Edits to a helical minibinder against a MarR family regulator

An arginine, long and positively charged, stands out on a strand of the target, a MarR family transcriptional regulator from Acetobacteraceae. The rest of the site combines hydrophobic strand residues with a largely polar helix face.

Target sequence: MTRPRKTPFLPEFRLEDSPFYWMGRISSMHGLKAERALKRAGVDNSQWKVLSALSQRDMSSLSQLMDAAILKQSTLTKVIQRMAADGLVHVATSQDDGRAIHITITDQGRATLERLRPEIARIFSFVFDDLSDSEMDALNARLRMIFEQLQRF

The 90-residue minibinder meets this surface with two helices.

Starting sequence: SLEEELERLKEKYRELSILFVEVVNEMTAISKEIKEFLENGGDPNSEEYQELLKKYNQLEERLDEIADEMDDVDVDMEALEEAIAEFAGQ

Predicted complex (target, then binder):
Amino acid sequence: MTRPRKTPFLPEFRLEDSPFYWMGRISSMHGLKAERALKRAGVDNSQWKVLSALSQRDMSSLSQLMDAAILKQSTLTKVIQRMAADGLVHVATSQDDGRAIHITITDQGRATLERLRPEIARIFSFVFDDLSDSEMDALNARLRMIFEQLQRF
Amino acid sequence: SLEEELERLKEKYRELSILFVEVVNEMTAISKEIKEFLENGGDPNSEEYQELLKKYNQLEERLDEIADEMDDVDVDMEALEEAIAEFAGQ
Repeated sequence: MTRPRKTPFLPEFRLEDSPFYWMGRISSMHGLKAERALKRAGVDNSQWKVLSALSQRDMSSLSQLMDAAILKQSTLTKVIQRMAADGLVHVATSQDDGRAIHITITDQGRATLERLRPEIARIFSFVFDDLSDSEMDALNARLRMIFEQLQRF
Repeated sequence: SLEEELERLKEKYRELSILFVEVVNEMTAISKEIKEFLENGGDPNSEEYQELLKKYNQLEERLDEIADEMDDVDVDMEALEEAIAEFAGQ
């Protein structure tokens, strides 16, 4: 026999009963722990998200990066301009219709990401040392389901 | 017609996209000049450096205007696409 799920409508519901509370704290703390490595590499968190997304594709449109980094267009535009000015990315229009702005990572951008990789990997290994591969897969599947439900809202 | 207005907005977005890339590329070139100037021992209080910085800041303002206009056009295109789909009823 299972207990009824606590919901925010109940007076006994606490902040830590919500997974969103923990997701927010995890995201913020992860950013703080990575901050020193990002600063040494000369990038901020938004630029790191963009570099990471670009490393997964040969070329990304502006809309693809907005989705991957979960950034508003106005914010992403400023991030991209600064990254282009620092030589981390190239920006061009698509030849197909001229409407799409396409962004590609440069060799300098890849080198920056590779300098970050061992620092970020140390944080990952420390935090997830006790999880098996199957436990990690299950966690990721659940998080993906939650994300997809939020997208439908 | 709604479709004619949508095509007009698509053309405007295309024009803005070209301007966006041109401004970003010009700002990138100026950023490279600034970096080289400082690496060669240039004085950040010199008139030469201040002129480069002024040009960069002017382009940054221009880029913000282009990006804001692109956002406005994109919102209008989404609204028209929704209206067209709704009137198609189907």

All structures and binding effects here are computed, and would need experiments to confirm them. Each round edits the best design so far, called the baseline.

1. V21I enlarges binder Val21, which rests on target strand residues Val91, Ala92 and Thr93 from helix 1. With this edit, predicted affinity falls steeply, and the baseline stays. No reliable pose emerges, which suggests there is little room against the strand for an extra carbon.

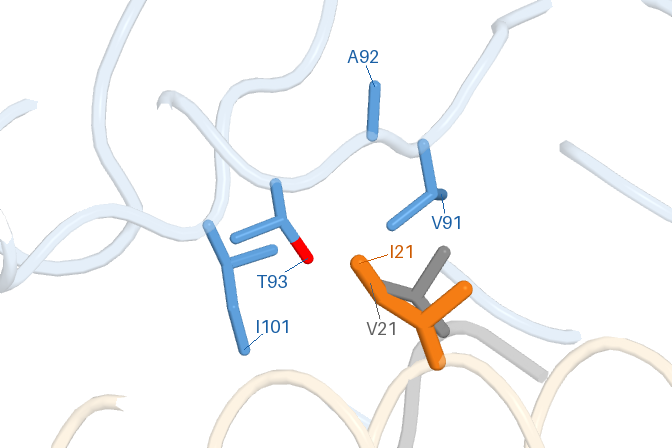
V21I beside target Val91, Ala92, Thr93 and Ile101, with the old side chain gray, the new one orange and target residues blue. Here and below, any dashes link polar atoms that lie close in one sampled model; a bond that most other predictions lack is treated as absent in the text.

2. S17N replaces a helix 1 serine lying against target Ile101. It probably leaves the binder holding the target more tightly, and joins the baseline. Asn17 keeps that contact and hydrogen-bonds to the backbone of target Arg99, while binder Glu11 gains a salt bridge to the same arginine. The longer amide plausibly reaches backbone that serine cannot.

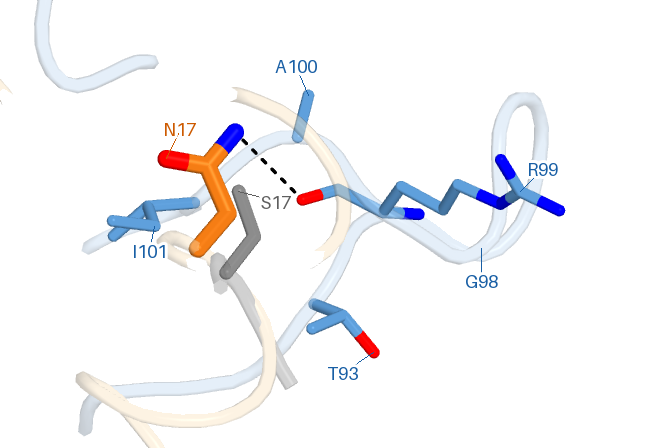
S17N with target Arg99, Ala100 and Ile101.

3. Helix 1 is changed by R14I and F20E, where Arg14 lies against target Arg99 and Phe20 covers target Thr77 and Ile101. What follows is a severe predicted loss of binding, and both are dropped. The variant cannot be placed with confidence. Putting a carboxylate on a hydrophobic patch is the likelier cause, though neither edit is tested alone.

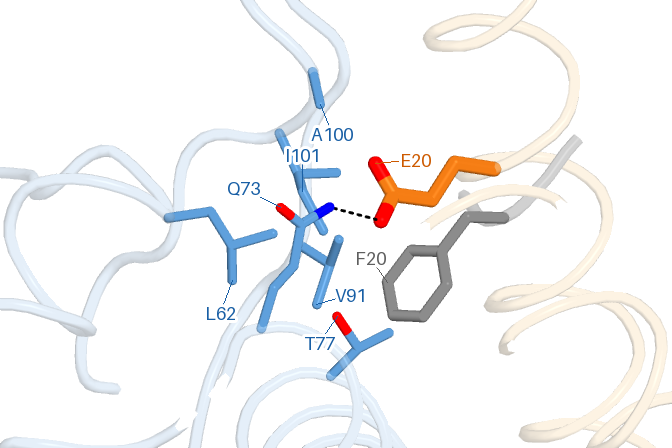
F20E among target Thr77, Val91 and Ile101.

4. E11Y, V21I, M27H and M70H alter the binder's salt bridge to target Arg99, its valine against the strands, and methionines touching target Gln81 and Gln73, respectively. Predicted affinity registers as sharply down, so none is kept. No dependable pose is found. V21I, harmful alone, could suffice to explain this, leaving the other edits unjudged.

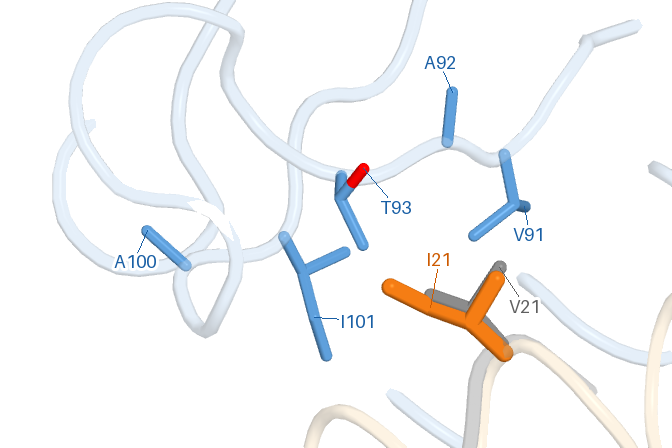
V21I facing target Val91, Ala92, Thr93 and Ile101.

5. R14A and I18V shorten binder Arg14, close to the like charge of target Arg99, and binder Ile18, which grazes target Thr93 and Arg99. Benchmarked against the baseline, the variant ranks higher for predicted binding and replaces it. Both new side chains nestle against target Arg99. Relief of charge repulsion is a reasonable explanation, but the valine may also contribute.

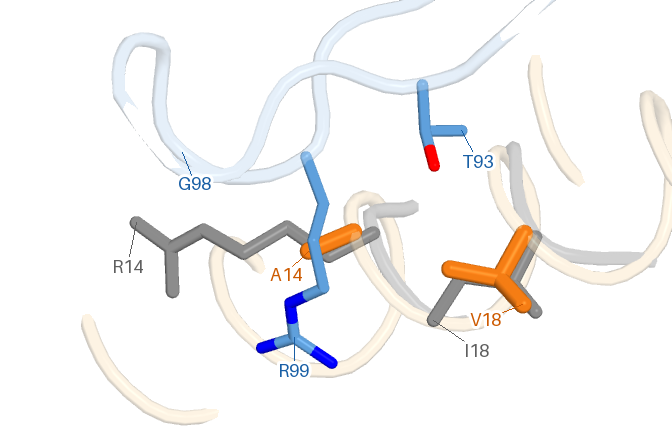
R14A and I18V near target Thr93, Gly98 and Arg99.

6. A14Y and A67L enlarge binder Ala14, against target Arg99, and Ala67 on helix 2, which brushes target Gln73 and Thr77. As for this pair, the binder ends up binding worse in the prediction, and the alanines stay. Tyr14 contacts target Gly98 and Arg99, and Leu67 meets target Thr77 and Lys78. These added contacts do not explain the decline.

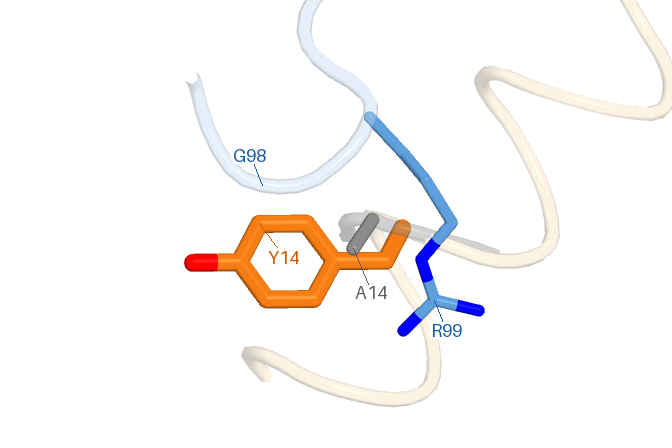
A14Y beside target Gly98 and Arg99.

7. E11W, V18L, V21H and M27S all fall on helix 1, where Glu11 and Val18 engage target Arg99, Val21 meets the strands and Met27 touches target Gln81. Given these edits, affinity will probably decrease greatly, and the baseline stands. No trustworthy pose results. Histidine may crowd the strand as isoleucine seems to, and losing the salt bridge could add to the cost.

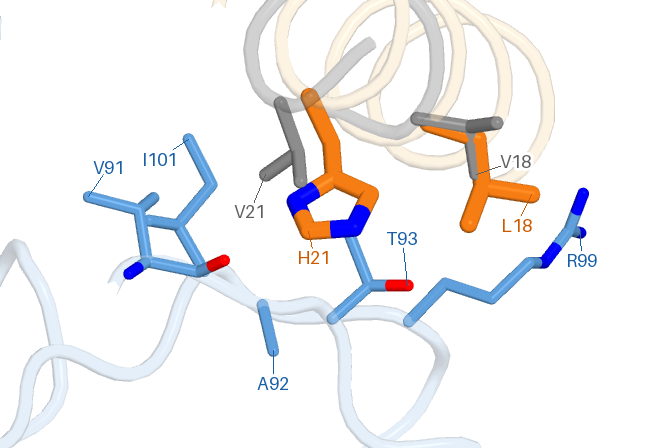
V21H and V18L laid onto the earlier design's pose, near target Val91, Thr93, Arg99 and Ile101.

8. N17E and Y56V replace binder Asn17, hydrogen-bonded to the backbone of target Arg99, and Tyr56 on helix 2, hydrogen-bonded to target Gln81. Together they probably leave binding far weaker, and are discarded. Glu17 touches target Ala100 and Ile101 without the backbone bond, and Val56 makes no lasting contact. Either lost bond could matter, as neither new side chain normally donates one.

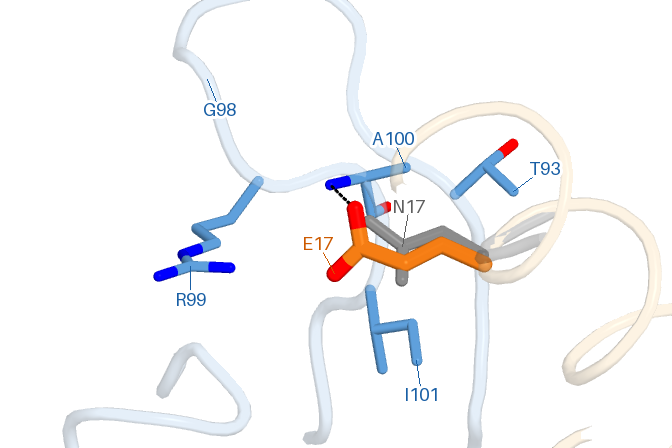
N17E with target Arg99, Ala100 and Ile101.

9. Helix 2 is changed by D71N and D74S, where Asp71 hydrogen-bonds to target Gln73 and Asp74 has no stable partner on the target. The predicted consequence is enhanced binding, and both are carried forward. Each new residue only skims target Gln73, so the contacts do not account for the gain. Reducing negative charge on an acidic helix may help.

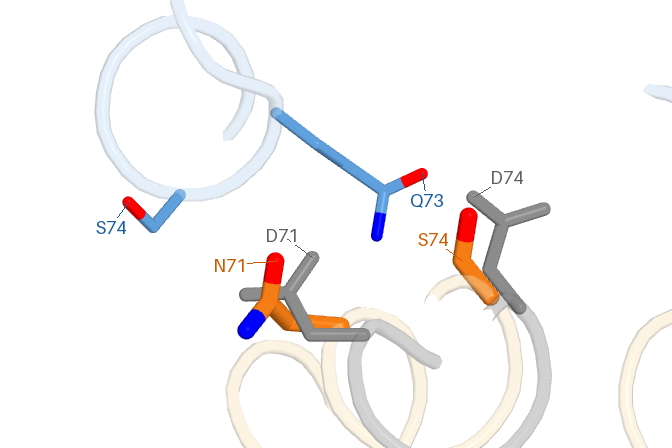
D71N and D74S near target Gln73 and Ser74.

10. F20L trims the binder's ring over target Thr77 and Ile101, while N71D restores aspartate where asparagine grazes target Gln73. The affinity prediction reads down, and neither is retained. Leu20 keeps the same partners and Asp71 regains its hydrogen bond. Binder Leu63 and Met70 also reach target Thr77 and Gln73, respectively, and binder Asp64 forms a salt bridge with target Lys78. Lost aromatic surface or the restored charge may outweigh these additions.

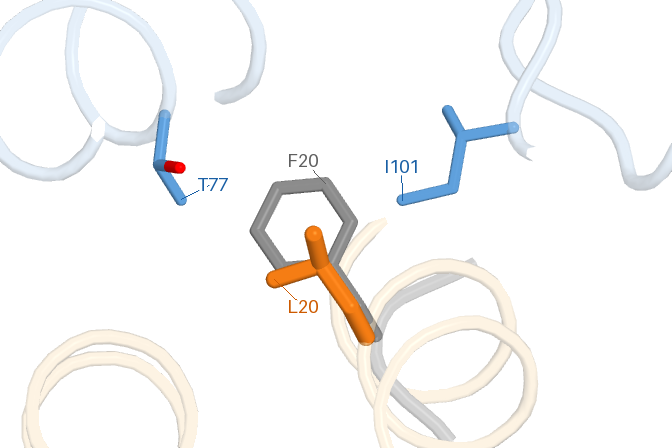
F20L against target Thr77 and Ile101.

11. V24A shrinks a helix 1 valine seated on target Gln81 and Val91, and A67K lengthens an alanine lightly touching target Gln73 and Thr77. Compared with the baseline, the variant ranks far lower for predicted binding and is set aside. The pose shifts, with Ala24 losing steady contact and Lys67 leaning on target Thr77. Lost packing, added bulk at binder position 67, or both may be responsible.

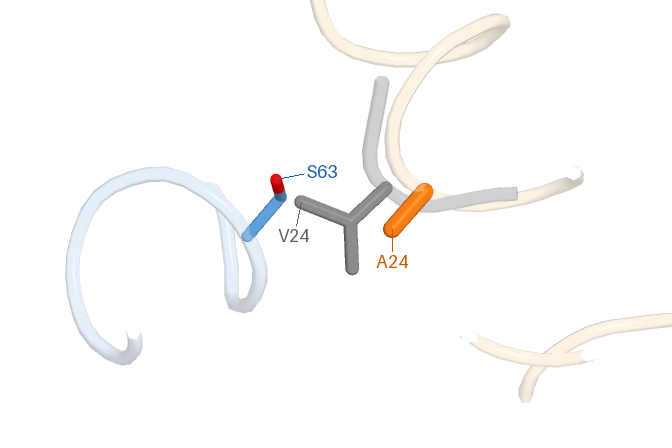
V24A with target Ser63, the old binder laid onto the new pose.

12. E11D, Y13F, A14E and V21A affect helix 1, where Glu11 and Ala14 engage target Arg99, Tyr13 hydrogen-bonds to target Gln73, and Val21 sits on the strands. As for this set, modelled binding ends up much worse, and the baseline holds. Asp11 loses the salt bridge and Phe13 the hydrogen bond, while Glu14 touches target Gly98 and Ala21 retains only target Ala92. A new hydrogen bond from binder Asn25 to the backbone of target Val91 apparently cannot compensate.

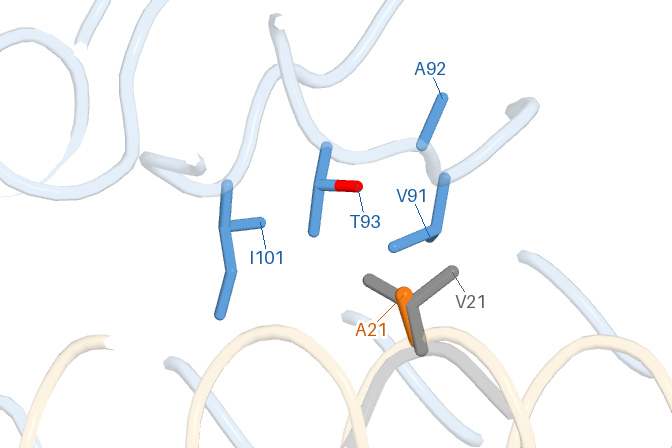
V21A opposite target Val91, Ala92, Thr93 and Ile101.

13. E15D, S31A, N57G and L63F span both helices. Binder Glu15 grazes target Arg99, Ser31 touches target Ala85, Asn57 has no steady contact, and Leu63 rests on target Gln81. With these edits, affinity will probably increase, and all enter the baseline. Asp15 forms a salt bridge with target Arg99 and Phe63 spreads across target Thr77, Lys78 and Gln81, while contacts at binder positions 31 and 57 are unchanged. The charge pair and broader ring are plausible contributors, though neither is isolated.

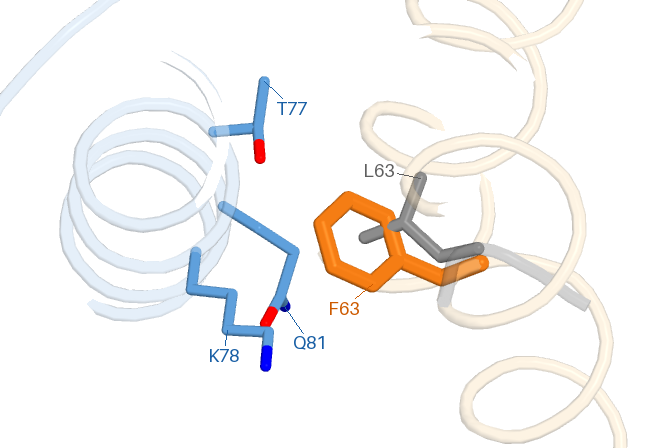
L63F against target Thr77, Lys78 and Gln81.

14. E36D shortens a helix 1 glutamate with no sustained target contact. It probably leaves binding about as tight, and is not adopted. Asp36 also stays clear of the target and keeps the charge, which likely explains the indifference.

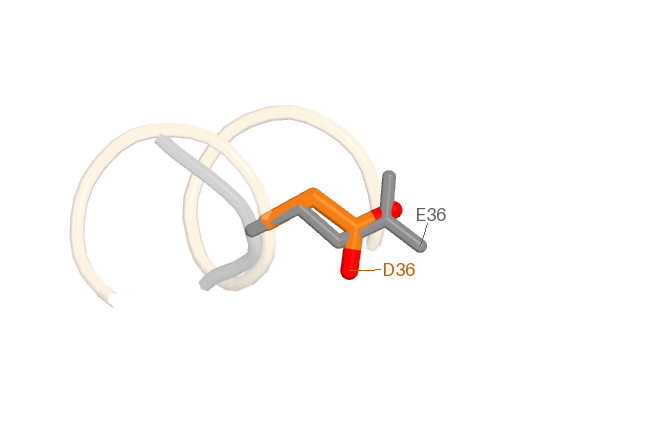
E36D, with no target residue close enough to draw.

15. Helix 1 is changed by N25Q, where Asn25 brushes target Val91, and by E36D, away from the interface. No net effect on binding is predicted, and the baseline remains. Gln25 hydrogen-bonds to the backbone of target Val91, while Asp36 stays unengaged. The new bond may merely repay the cost of displacing water.

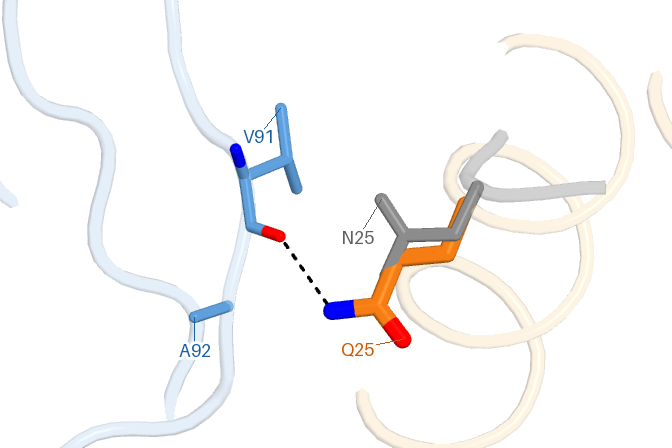
N25Q beside target Val91 and Ala92.

16. E82A removes a helix 2 carboxylate that has no regular partner on the target. Predicted affinity reads essentially flat, so the edit is left out. Ala82 makes no steady contact either, and is presumably too remote to matter.

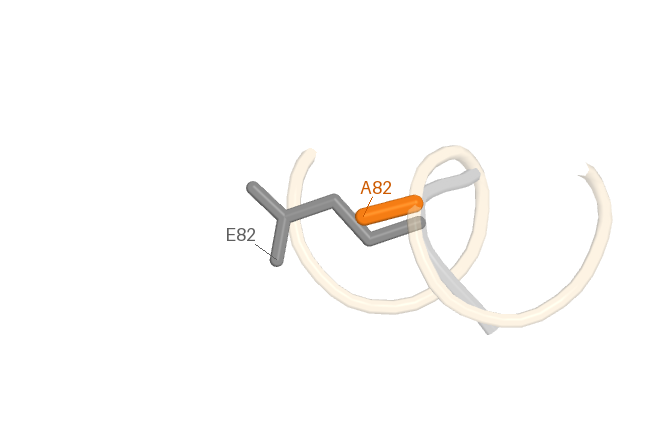
E82A, with no target residue near enough to show.

The best design is the baseline from round 13, carrying R14A, E15D, S17N, I18V, S31A, N57G, L63F, D71N and D74S. It is predicted to bind far better than the start, with a confidently modelled interface.

Final sequence: SLEEELERLKEKYADLNVLFVEVVNEMTAIAKEIKEFLENGGDPNSEEYQELLKKYGQLEERFDEIADEMNDVSVDMEALEEAIAEFAGQ

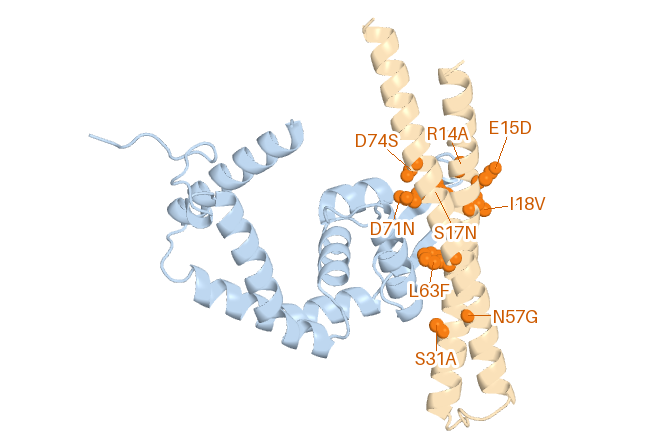
The final complex, with the target pale blue, the binder pale orange and side chains that differ from the start as orange spheres.

Around target Arg99, the predictions favor acidic side chains at binder positions 11 and 15, compact nonpolar ones at 14 and 18, and Asn17 to bond with the target backbone. The binder's hydrophobic center is best served by aromatic Phe20 over target Thr77 and Ile101, with Val21 and Val24 against the strand. Along the target helix, the favored binder offers a broad ring at 63, packing from Met27 and Ala31, and hydrogen bonds from Tyr13, Thr28, Tyr56 and the backbone of Met70. Neutral polar residues at binder positions 71 and 74 are preferred as a pair.

The clearest change to avoid is enlarging binder Val21. On the evidence of combined edits, the predictions also disfavor a charged or smaller residue at binder position 20, shrinking 21 or 24, bulk at 14 or 67, and removing the hydrogen-bond donors at 13, 17 and 56.